Mutating a Nanobody Against a Bacterial Anti-Sigma Factor Antagonist

The target was an anti-sigma factor antagonist, a kind of bacterial protein that helps regulate transcription. Its site was a largely helical surface, with hydrophobic side chains bordered by polar and charged ones.

Target sequence: MNIETKSEGSIHIFIVSGDVDLKSSPQLRQKLQEALKSKPSGLLIDLKACPYIDSSGIATLVEALQTLRSTNGKMAIASPSQRVKDIFEIAHLDGIFPMFPSYETAIASLK

Starting nanobody (VHH): QVQLQESGGGLVQAGGSLRLSCAASGQLSDDTIPGWFRQAPGKEREFVALIWLGEPLTYYADSVQGRFTISRDNAETTVYLQMNSLKPEDTAVYYCAAVPFEAGEEPRPHGYWGQGTQVTVSS

The two are predicted to dock like this:
């Protein structure tokens, strides 16, 4: 798994390549925790290159969402595959994470 | 195939407490996300609480945050929902559910669901 990070103002962006699972989620968690220290106005998680997420990966995103909400920030998920969207729907978490078909629509939602 | 059975529902006055139990027919794997959901008459089923068996993580709907607590036993065969400070708005059928994950496979399309237990909160 590879994670590219960048910022646009107070929005932190995470471009994830590969599965987010038990093996890889600790790396993503560490990067999210570091970014959350600055109390960003938004987190964008780009899942365009992420074919699969498991319960450990979902936990990592939920944990970040809880921290972000405590500081009035927003989260957006960009470009999830249909498989990843189905996983969130089966877990009944699709209403918790705002999901967008593109990076552009996701970044726009954060401001 | 895991079967889930809820118990502990009933009638309670506003401000009271109830404890729901969800017994699984077998041990739930660490990849499983058990949870509680509820459906009031004429409304869609809504999320109440989730617990991760493989992580020290719980998550609650805003409407129950601070009043409800989800937990599990050490054998991971029973999941609990402690409901305190109950309000008439909490009246619903409460369902236990579990979404299993398996490494390298997609989760089951519907997950595992119990039959539901009625909770009625009178004013």
């Amino acid at each position: 798994m590879n994670i590219e990070t960048k910022s646009e103002g107070s929005i932190h962006i995470f471009i994830v390549s590969g599965d987010v699972d038990l093996k890889s989620s600790p790396q993503l968690r560490q990067k999210l925790q570091e970014a959350l220290k600055s109390k960003p106005s938004g987190l964008l998680i780009d899942l365009k290159a992420c074919p699969y997420i498991d319960s450990s990966g979902i936990a990592t995103l939920v944990e970040a969402l809880q921290t972000l909400r405590s500081t009035n920030g927003k989260m957006a998920i960009a470009s999830p595959s249909q498989r990843v969207k189905d996983i969130f729907e089966i877990a009944h978490l699709d209403g918790i994470f705002p999901m967008f078909p593109s990076y552009e629509t996701a970044i726009a939602s954060l401001k | 195939q895991v079967q889930l059975q809820e118990s502990g529902g009933g009638l309670v006055q506003a401000g009271g407490s109830l404890r729901l139990s969800c017994a699984a027919s077998g041990q739930l794997s660490d990849d499983t996300i058990p949870g509680w959901f509820r459906q009031a008459p004429g409304k869609e089923r809504e999320f109440v609480a989730l617990i991760w068996l493989g992580e020290p993580l719980t998550y609650y709907a805003d409407s129950v945050q601070g009043r409800f607590t989800i937990s599990r036993d050490n054998a991971e065969t029973t999941v609990y929902l402690q409901m305190n400070s109950l309000k008439p708005e909490d009246t619903a059928v409460y369902y236990c559910a579990a979404v299993p994950f398996e490494a390298g496979e997609e989760p089951r399309p519907h997950g595992y669901w119990g039959q539901g237990t009625q909770v009625t909160v009178s004013s």

Residues are numbered sequentially along each chain, not by an antibody scheme. All structures and effects on binding were computed, and none was measured.

At the start, the nanobody's CDR1 met target S55, while CDR2 lay along the target helix running from S55 to R69. CDR3 covered target I87, I90 and A91, and framework residues touched target H92 and I96. Each candidate carried one nanobody mutation and was compared with the working design, the best found up to that point.

1. Against the target, the V99S variant in CDR3 was predicted to perform on par with the working design. Valine had rested against target I90 and A91. Serine kept both contacts and added a hydrogen bond to the backbone of I90, which may have offset the loss of hydrophobic surface. Valine was retained.

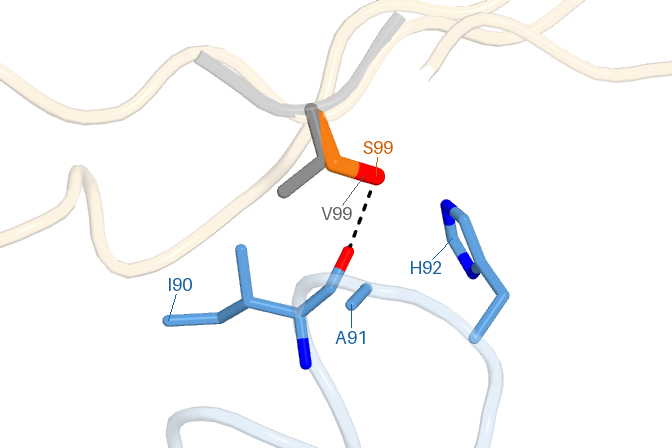
V99S beside target I90, A91 and H92, with the old side chain gray, the new one orange and target residues blue. Throughout, dashed lines are the polar contacts of just the one model drawn; some don't hold up in repeat predictions, and the text doesn't count them.

2. With E55M in CDR2, modelled engagement with the target faded. Glutamate had formed a salt bridge with target R29 and a hydrogen bond with target S56, besides touching target A59. Methionine lay against S56 and A59 but made neither polar bond. This patch seemed to suit a carboxylate better than an uncharged chain of similar length, and glutamate stayed.

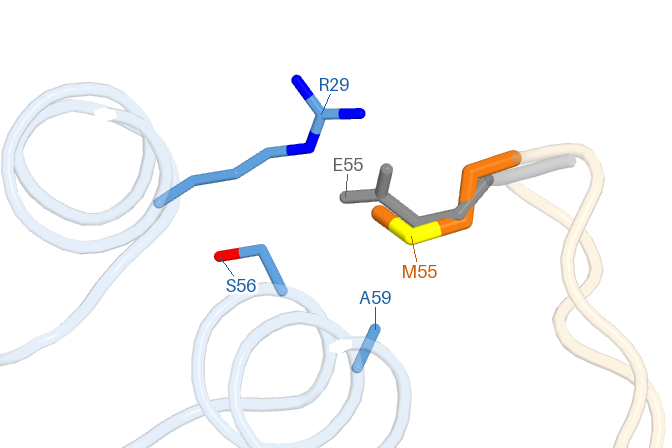
E55M with target R29, S56 and A59.

3. Introduced into CDR3, G104Y was a large setback for predicted binding. Glycine had made no stable contact with the target, and the tyrosine variant could not be placed reliably, so contacts offered no explanation. Glycine permits backbone angles and tight spaces that tyrosine does not, and the loop may have needed that freedom. The mutation was dropped.

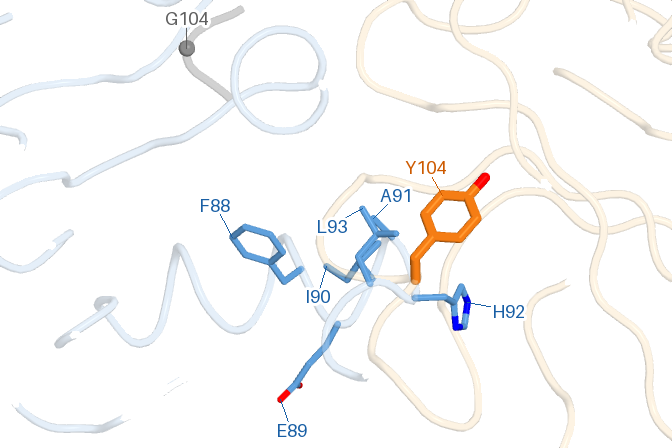
G104Y laid onto the earlier design's pose, with target F88, E89, I90, A91, H92 and L93.

4. The F101N variant in CDR3 was predicted to perform worse than the working design. The phenylalanine ring had nestled among target D54, S55, I58 and I87, whereas asparagine held no lasting contact. Binder E55 also lost its hydrogen bond to target S56, and binder E106 its salt bridge to target R83. A small polar amide was probably a poor substitute for a ring between two isoleucines, and phenylalanine stayed.

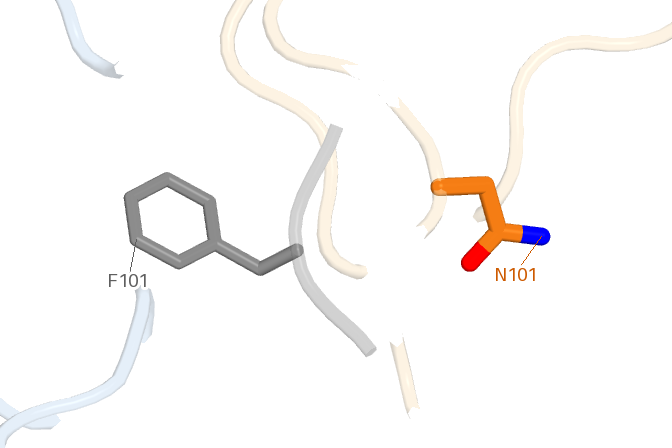
F101N, with the old binder laid onto the new pose and no target residue near enough to draw.

5. With Y59H in CDR2, computed engagement remained steady. Tyrosine had lain against target V62, Q66 and I96 and hydrogen-bonded to target R69. Histidine kept the V62 and I96 contacts and bonded to Q66 instead. Either polar ring apparently could cover the hydrophobic pair while finding a partner nearby. Tyrosine was retained.

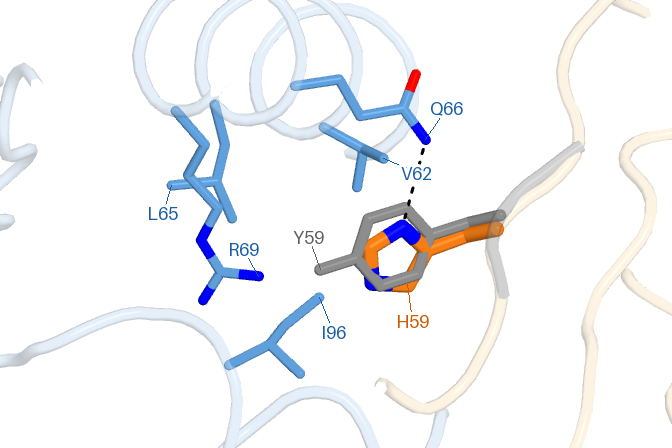
Y59H with target V62, L65, Q66, R69 and I96.

6. Introduced into CDR3, G111I was an improvement for predicted binding. Glycine had had no persistent contact, and isoleucine only grazed target I90 and H92. Elsewhere, binder P109 settled onto target I87, while binder V99 left I90 and binder P107 left both I87 and I90. The benefit may therefore have come from reshaping or stiffening the loop more than from direct contact. This candidate became the working design.

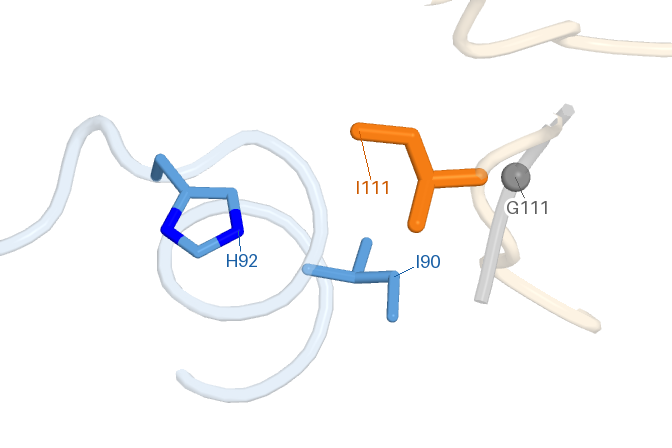
G111I with target I90 and H92.

7. The L57H variant in CDR2 was predicted to perform far worse than the working design. Leucine had sat against target A59, V62 and E63, and with histidine the complex had no dependable arrangement. A flat, polar ring plausibly fitted the alanine and valine surface less well than a branched hydrocarbon, though no reliable structure showed this. Leucine stayed.

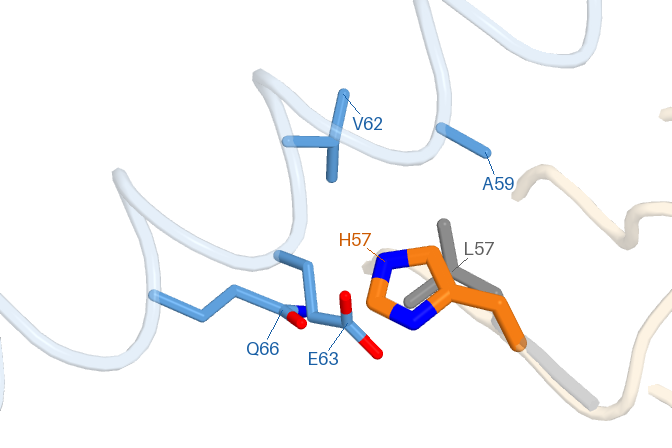
L57H with target A59, V62, E63 and Q66.

8. With I33S in CDR1, modelled engagement fell sharply. Isoleucine had pressed against target S55, which serine scarcely reached. Binder D31 lost its backbone hydrogen bond to S55 and came near the like-charged target D54. Binder L50 left target L93, and binder E55 lost its bond to target S56. New contacts from binder W52 to target S55 and binder F101 to target A91 did not compensate. Isoleucine's bulk seemed to support its neighbours, and it was kept.

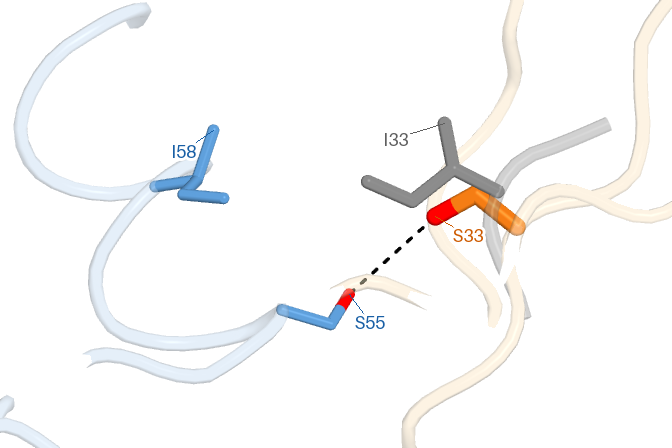
I33S with target S55 and I58.

9. Introduced into CDR2, T58P was a severe setback for predicted binding. Threonine had hydrogen-bonded to target Q66 through its backbone, and the proline variant gave no trustworthy placement. Proline lacks an amide hydrogen and restricts the main chain, so it may have disrupted that bond or the local fold. The mutation was discarded.

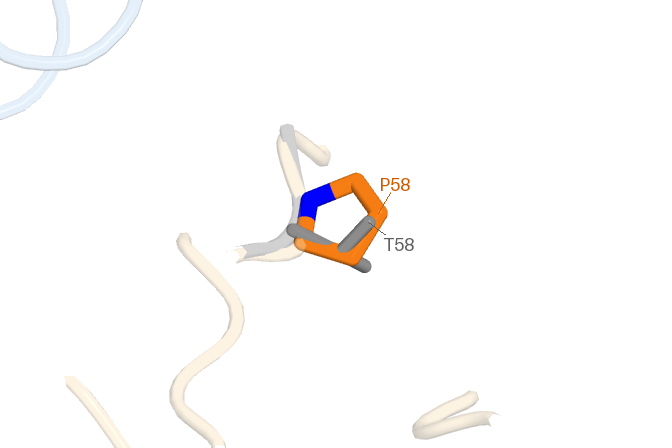
T58P, with no target residue near enough to draw.

10. The F101I variant in CDR3 was predicted to perform worse than the working design. Isoleucine kept phenylalanine's contacts with target D54 and I87 but missed target S55 and I58, and binder D31 lost its bond to S55. Binder V99 regained target I90, and the backbones of binder E102 and E105 bonded to target Y52 and R83 respectively, without making up the deficit. Taken with F101N, this suggested that the position needed the ring's breadth as well as its hydrophobicity. Phenylalanine stayed.

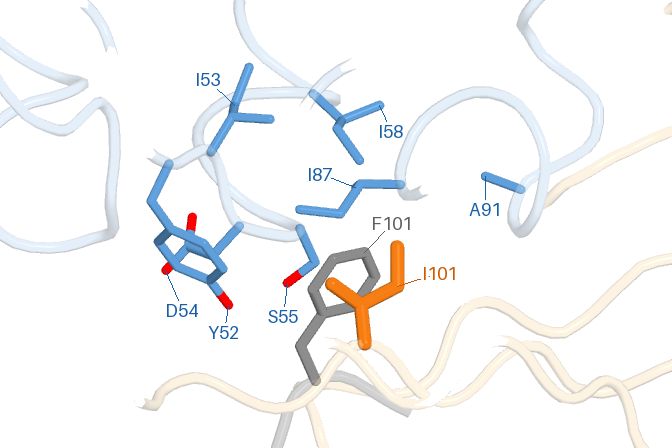
F101I with target Y52, I53, D54, S55, I58, I87 and A91.

11. With H110Y in CDR3, computed engagement held steady. Both rings merely brushed target I90. Binder P107 gained a backbone hydrogen bond to target R83, while binder E55 lost its salt bridge to target R29, and these changes may have cancelled. Histidine was retained.

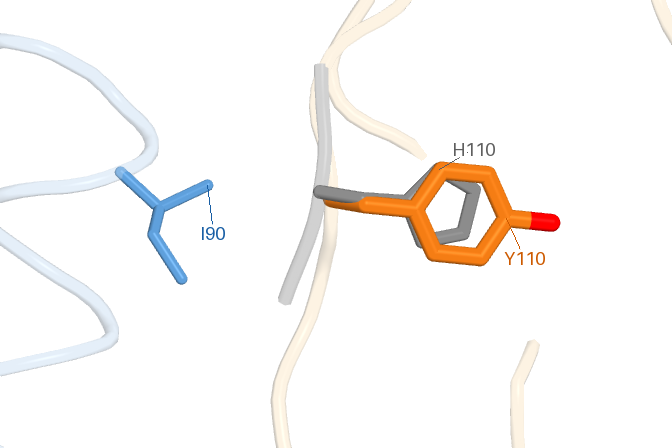
H110Y with target I90.

12. Introduced into CDR3, P109R was a large setback for predicted binding. Proline had rested on target I87 and I90, whereas arginine made only a glancing contact with I90. Binder F101 gained target A91, but the hydrogen bonds from binder D31 to target S55 and from binder E55 to target S56 disappeared. A long, charged chain probably suited this hydrophobic patch poorly, and removing proline may also have loosened the loop. The mutation was dropped.

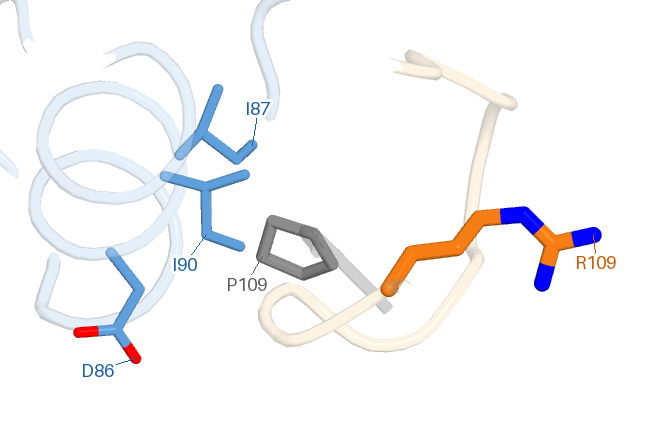
P109R with target D86, I87 and I90.

13. The I111V variant in CDR3 was predicted to perform about as well as the working design. Isoleucine had skimmed target I90 and H92, while valine sat more firmly on I90 alone. Both branch at the beta carbon, consistent with the idea that this position helped by constraining the loop. Isoleucine stayed.

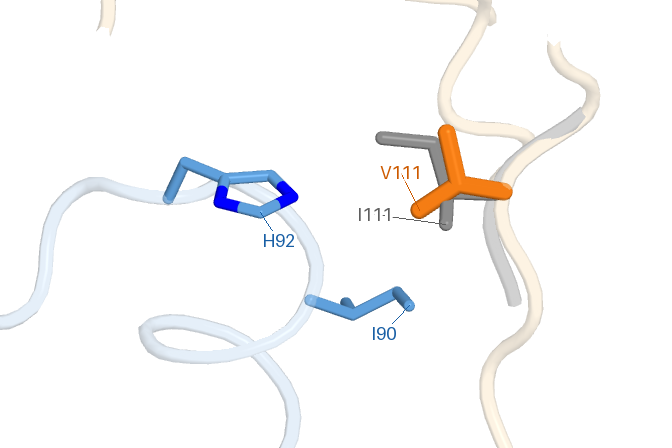
I111V with target I90 and H92.

14. With P109L in CDR3, modelled engagement weakened. Leucine touched target I87 and I90 just as proline had, although binder E55 lost its hydrogen bond to target S56. The local contacts did not explain the decline. Since arginine had also fared poorly, proline's hold on the backbone may have mattered, and it was kept.

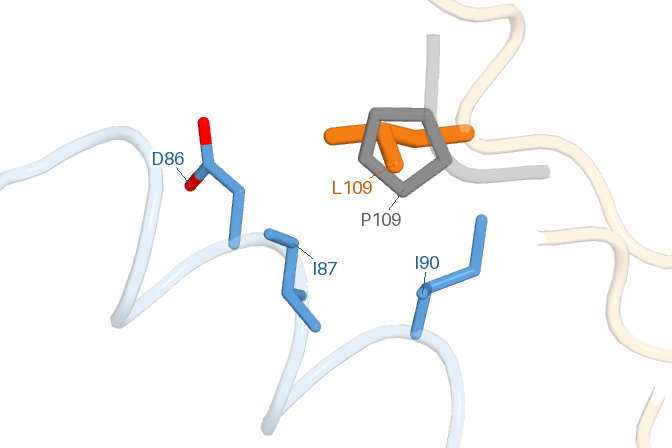
P109L with target D86, I87 and I90.

15. Introduced into CDR3, P107R was an improvement for predicted binding. In the working design, proline had lain against target Y52. Arginine kept that contact and formed salt bridges with target D19 and D21. Pairing with two loop carboxylates apparently outweighed its closeness to the positively charged target R83. This candidate, carrying G111I and P107R, became the working design.

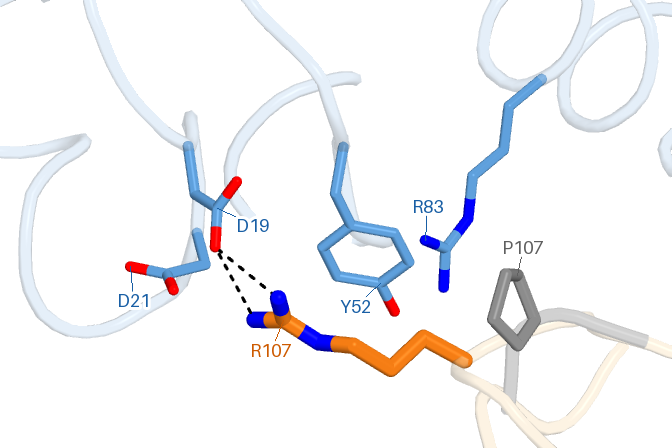
P107R with target D19, D21, Y52 and R83.

16. The P109L variant, now made alongside R107, was predicted to perform worse than the working design. Proline had touched only target I87 in this background, and leucine reached both I87 and I90. The extra hydrophobic contact brought no net benefit, which again pointed to a role for proline in shaping CDR3. Proline stayed.

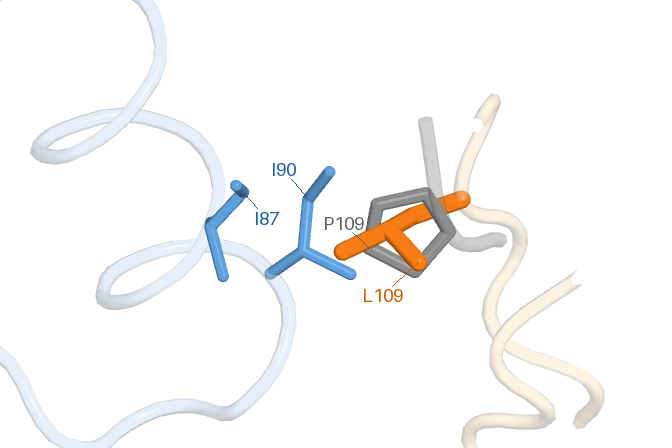
P109L with target I87 and I90.

17. With W52F in CDR2, computed engagement stayed level. Tryptophan had hydrogen-bonded to the backbone of target S55 and lain against target S55, A59 and V62. Phenylalanine, which has no ring nitrogen, lost the bond and covered target I58, A59 and V62. Binder I33, F47 and Y59 gained contacts with target I58, I96 and L65 respectively, so added packing may have balanced the loss. Tryptophan was retained.

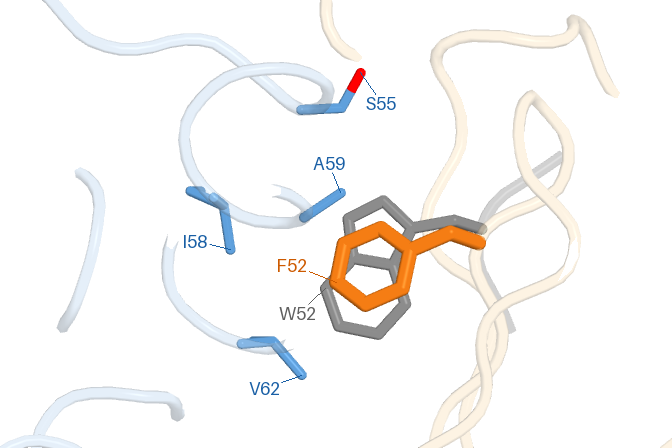
W52F with target S55, I58, A59 and V62.

18. Introduced into CDR1, D31L was a neutral change for predicted binding. The hydrogen bond to target S55 survived, as suited a bond made by the backbone, and leucine added a contact with target L22. Binder W52 gained target L93, binder P109 gained target I90, and binder R107 moved clear of target R83. The contacts did not explain why these changes brought no gain. Aspartate stayed.

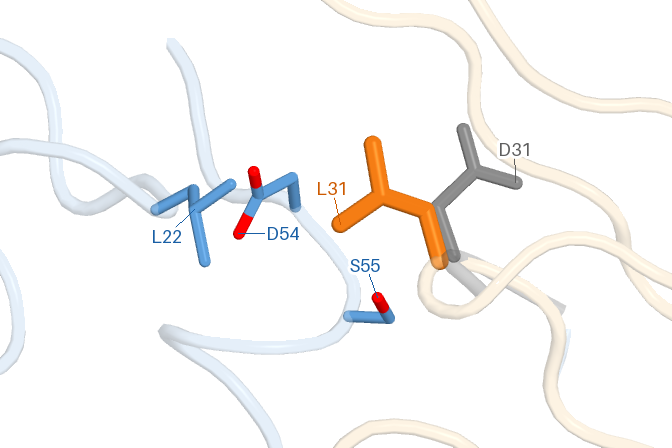
D31L with target L22, D54 and S55.

19. The H110Y variant, now made alongside R107, was predicted to perform on par with the working design. Tyrosine, like histidine, only just reached target I90, and no other contact changed. The position appeared too peripheral for the choice of ring to matter, and histidine was retained.

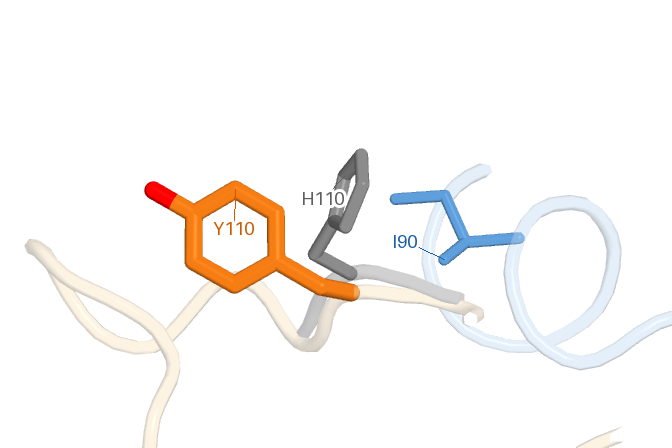
H110Y with target I90.

The best design overall was candidate 15, carrying G111I and P107R. It was predicted to bind far better than the starting nanobody, and its interface was modelled with confidence.

Final sequence: QVQLQESGGGLVQAGGSLRLSCAASGQLSDDTIPGWFRQAPGKEREFVALIWLGEPLTYYADSVQGRFTISRDNAETTVYLQMNSLKPEDTAVYYCAAVPFEAGEERRPHIYWGQGTQVTVSS

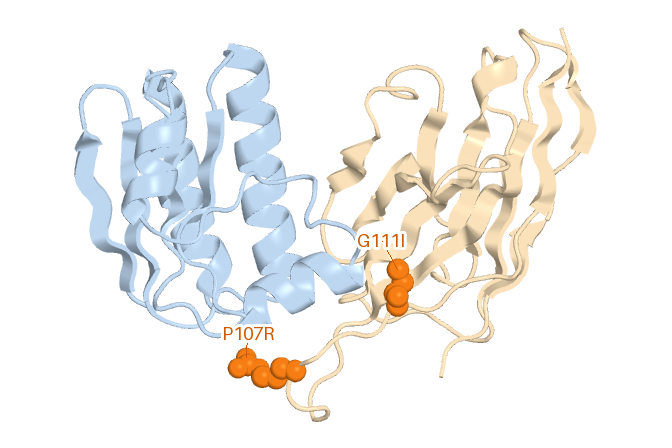
The final complex, with the target pale blue, the binder pale orange and the side chains that differ from the start as orange spheres.

The predictions favored hydrophobic cover of the target's helices. In the binder, that meant a broad ring at F101 between target I58 and I87, isoleucine at 33 against target S55, and leucine at 57 over target A59 and V62. Binder position 52 accepted tryptophan or phenylalanine, and 59 accepted tyrosine or histidine. At the margins, the predictions favored complementary charge, with binder R107 facing target D19 and D21 and binder E55 facing target R29.

Backbone character also appeared to matter. The models preferred glycine at binder position 104, proline at 109, a beta-branched hydrophobic residue at 111, and threonine at 58 with its backbone bond to target Q66. Binder positions 31, 99 and 110 tolerated the substitutions tried. The changes to avoid, by these predictions, were polar replacements at 33, 57 and 101, a smaller aliphatic chain at 101, loss of the charge at 55, proline at 58, bulk at 104 and replacement of the proline at 109.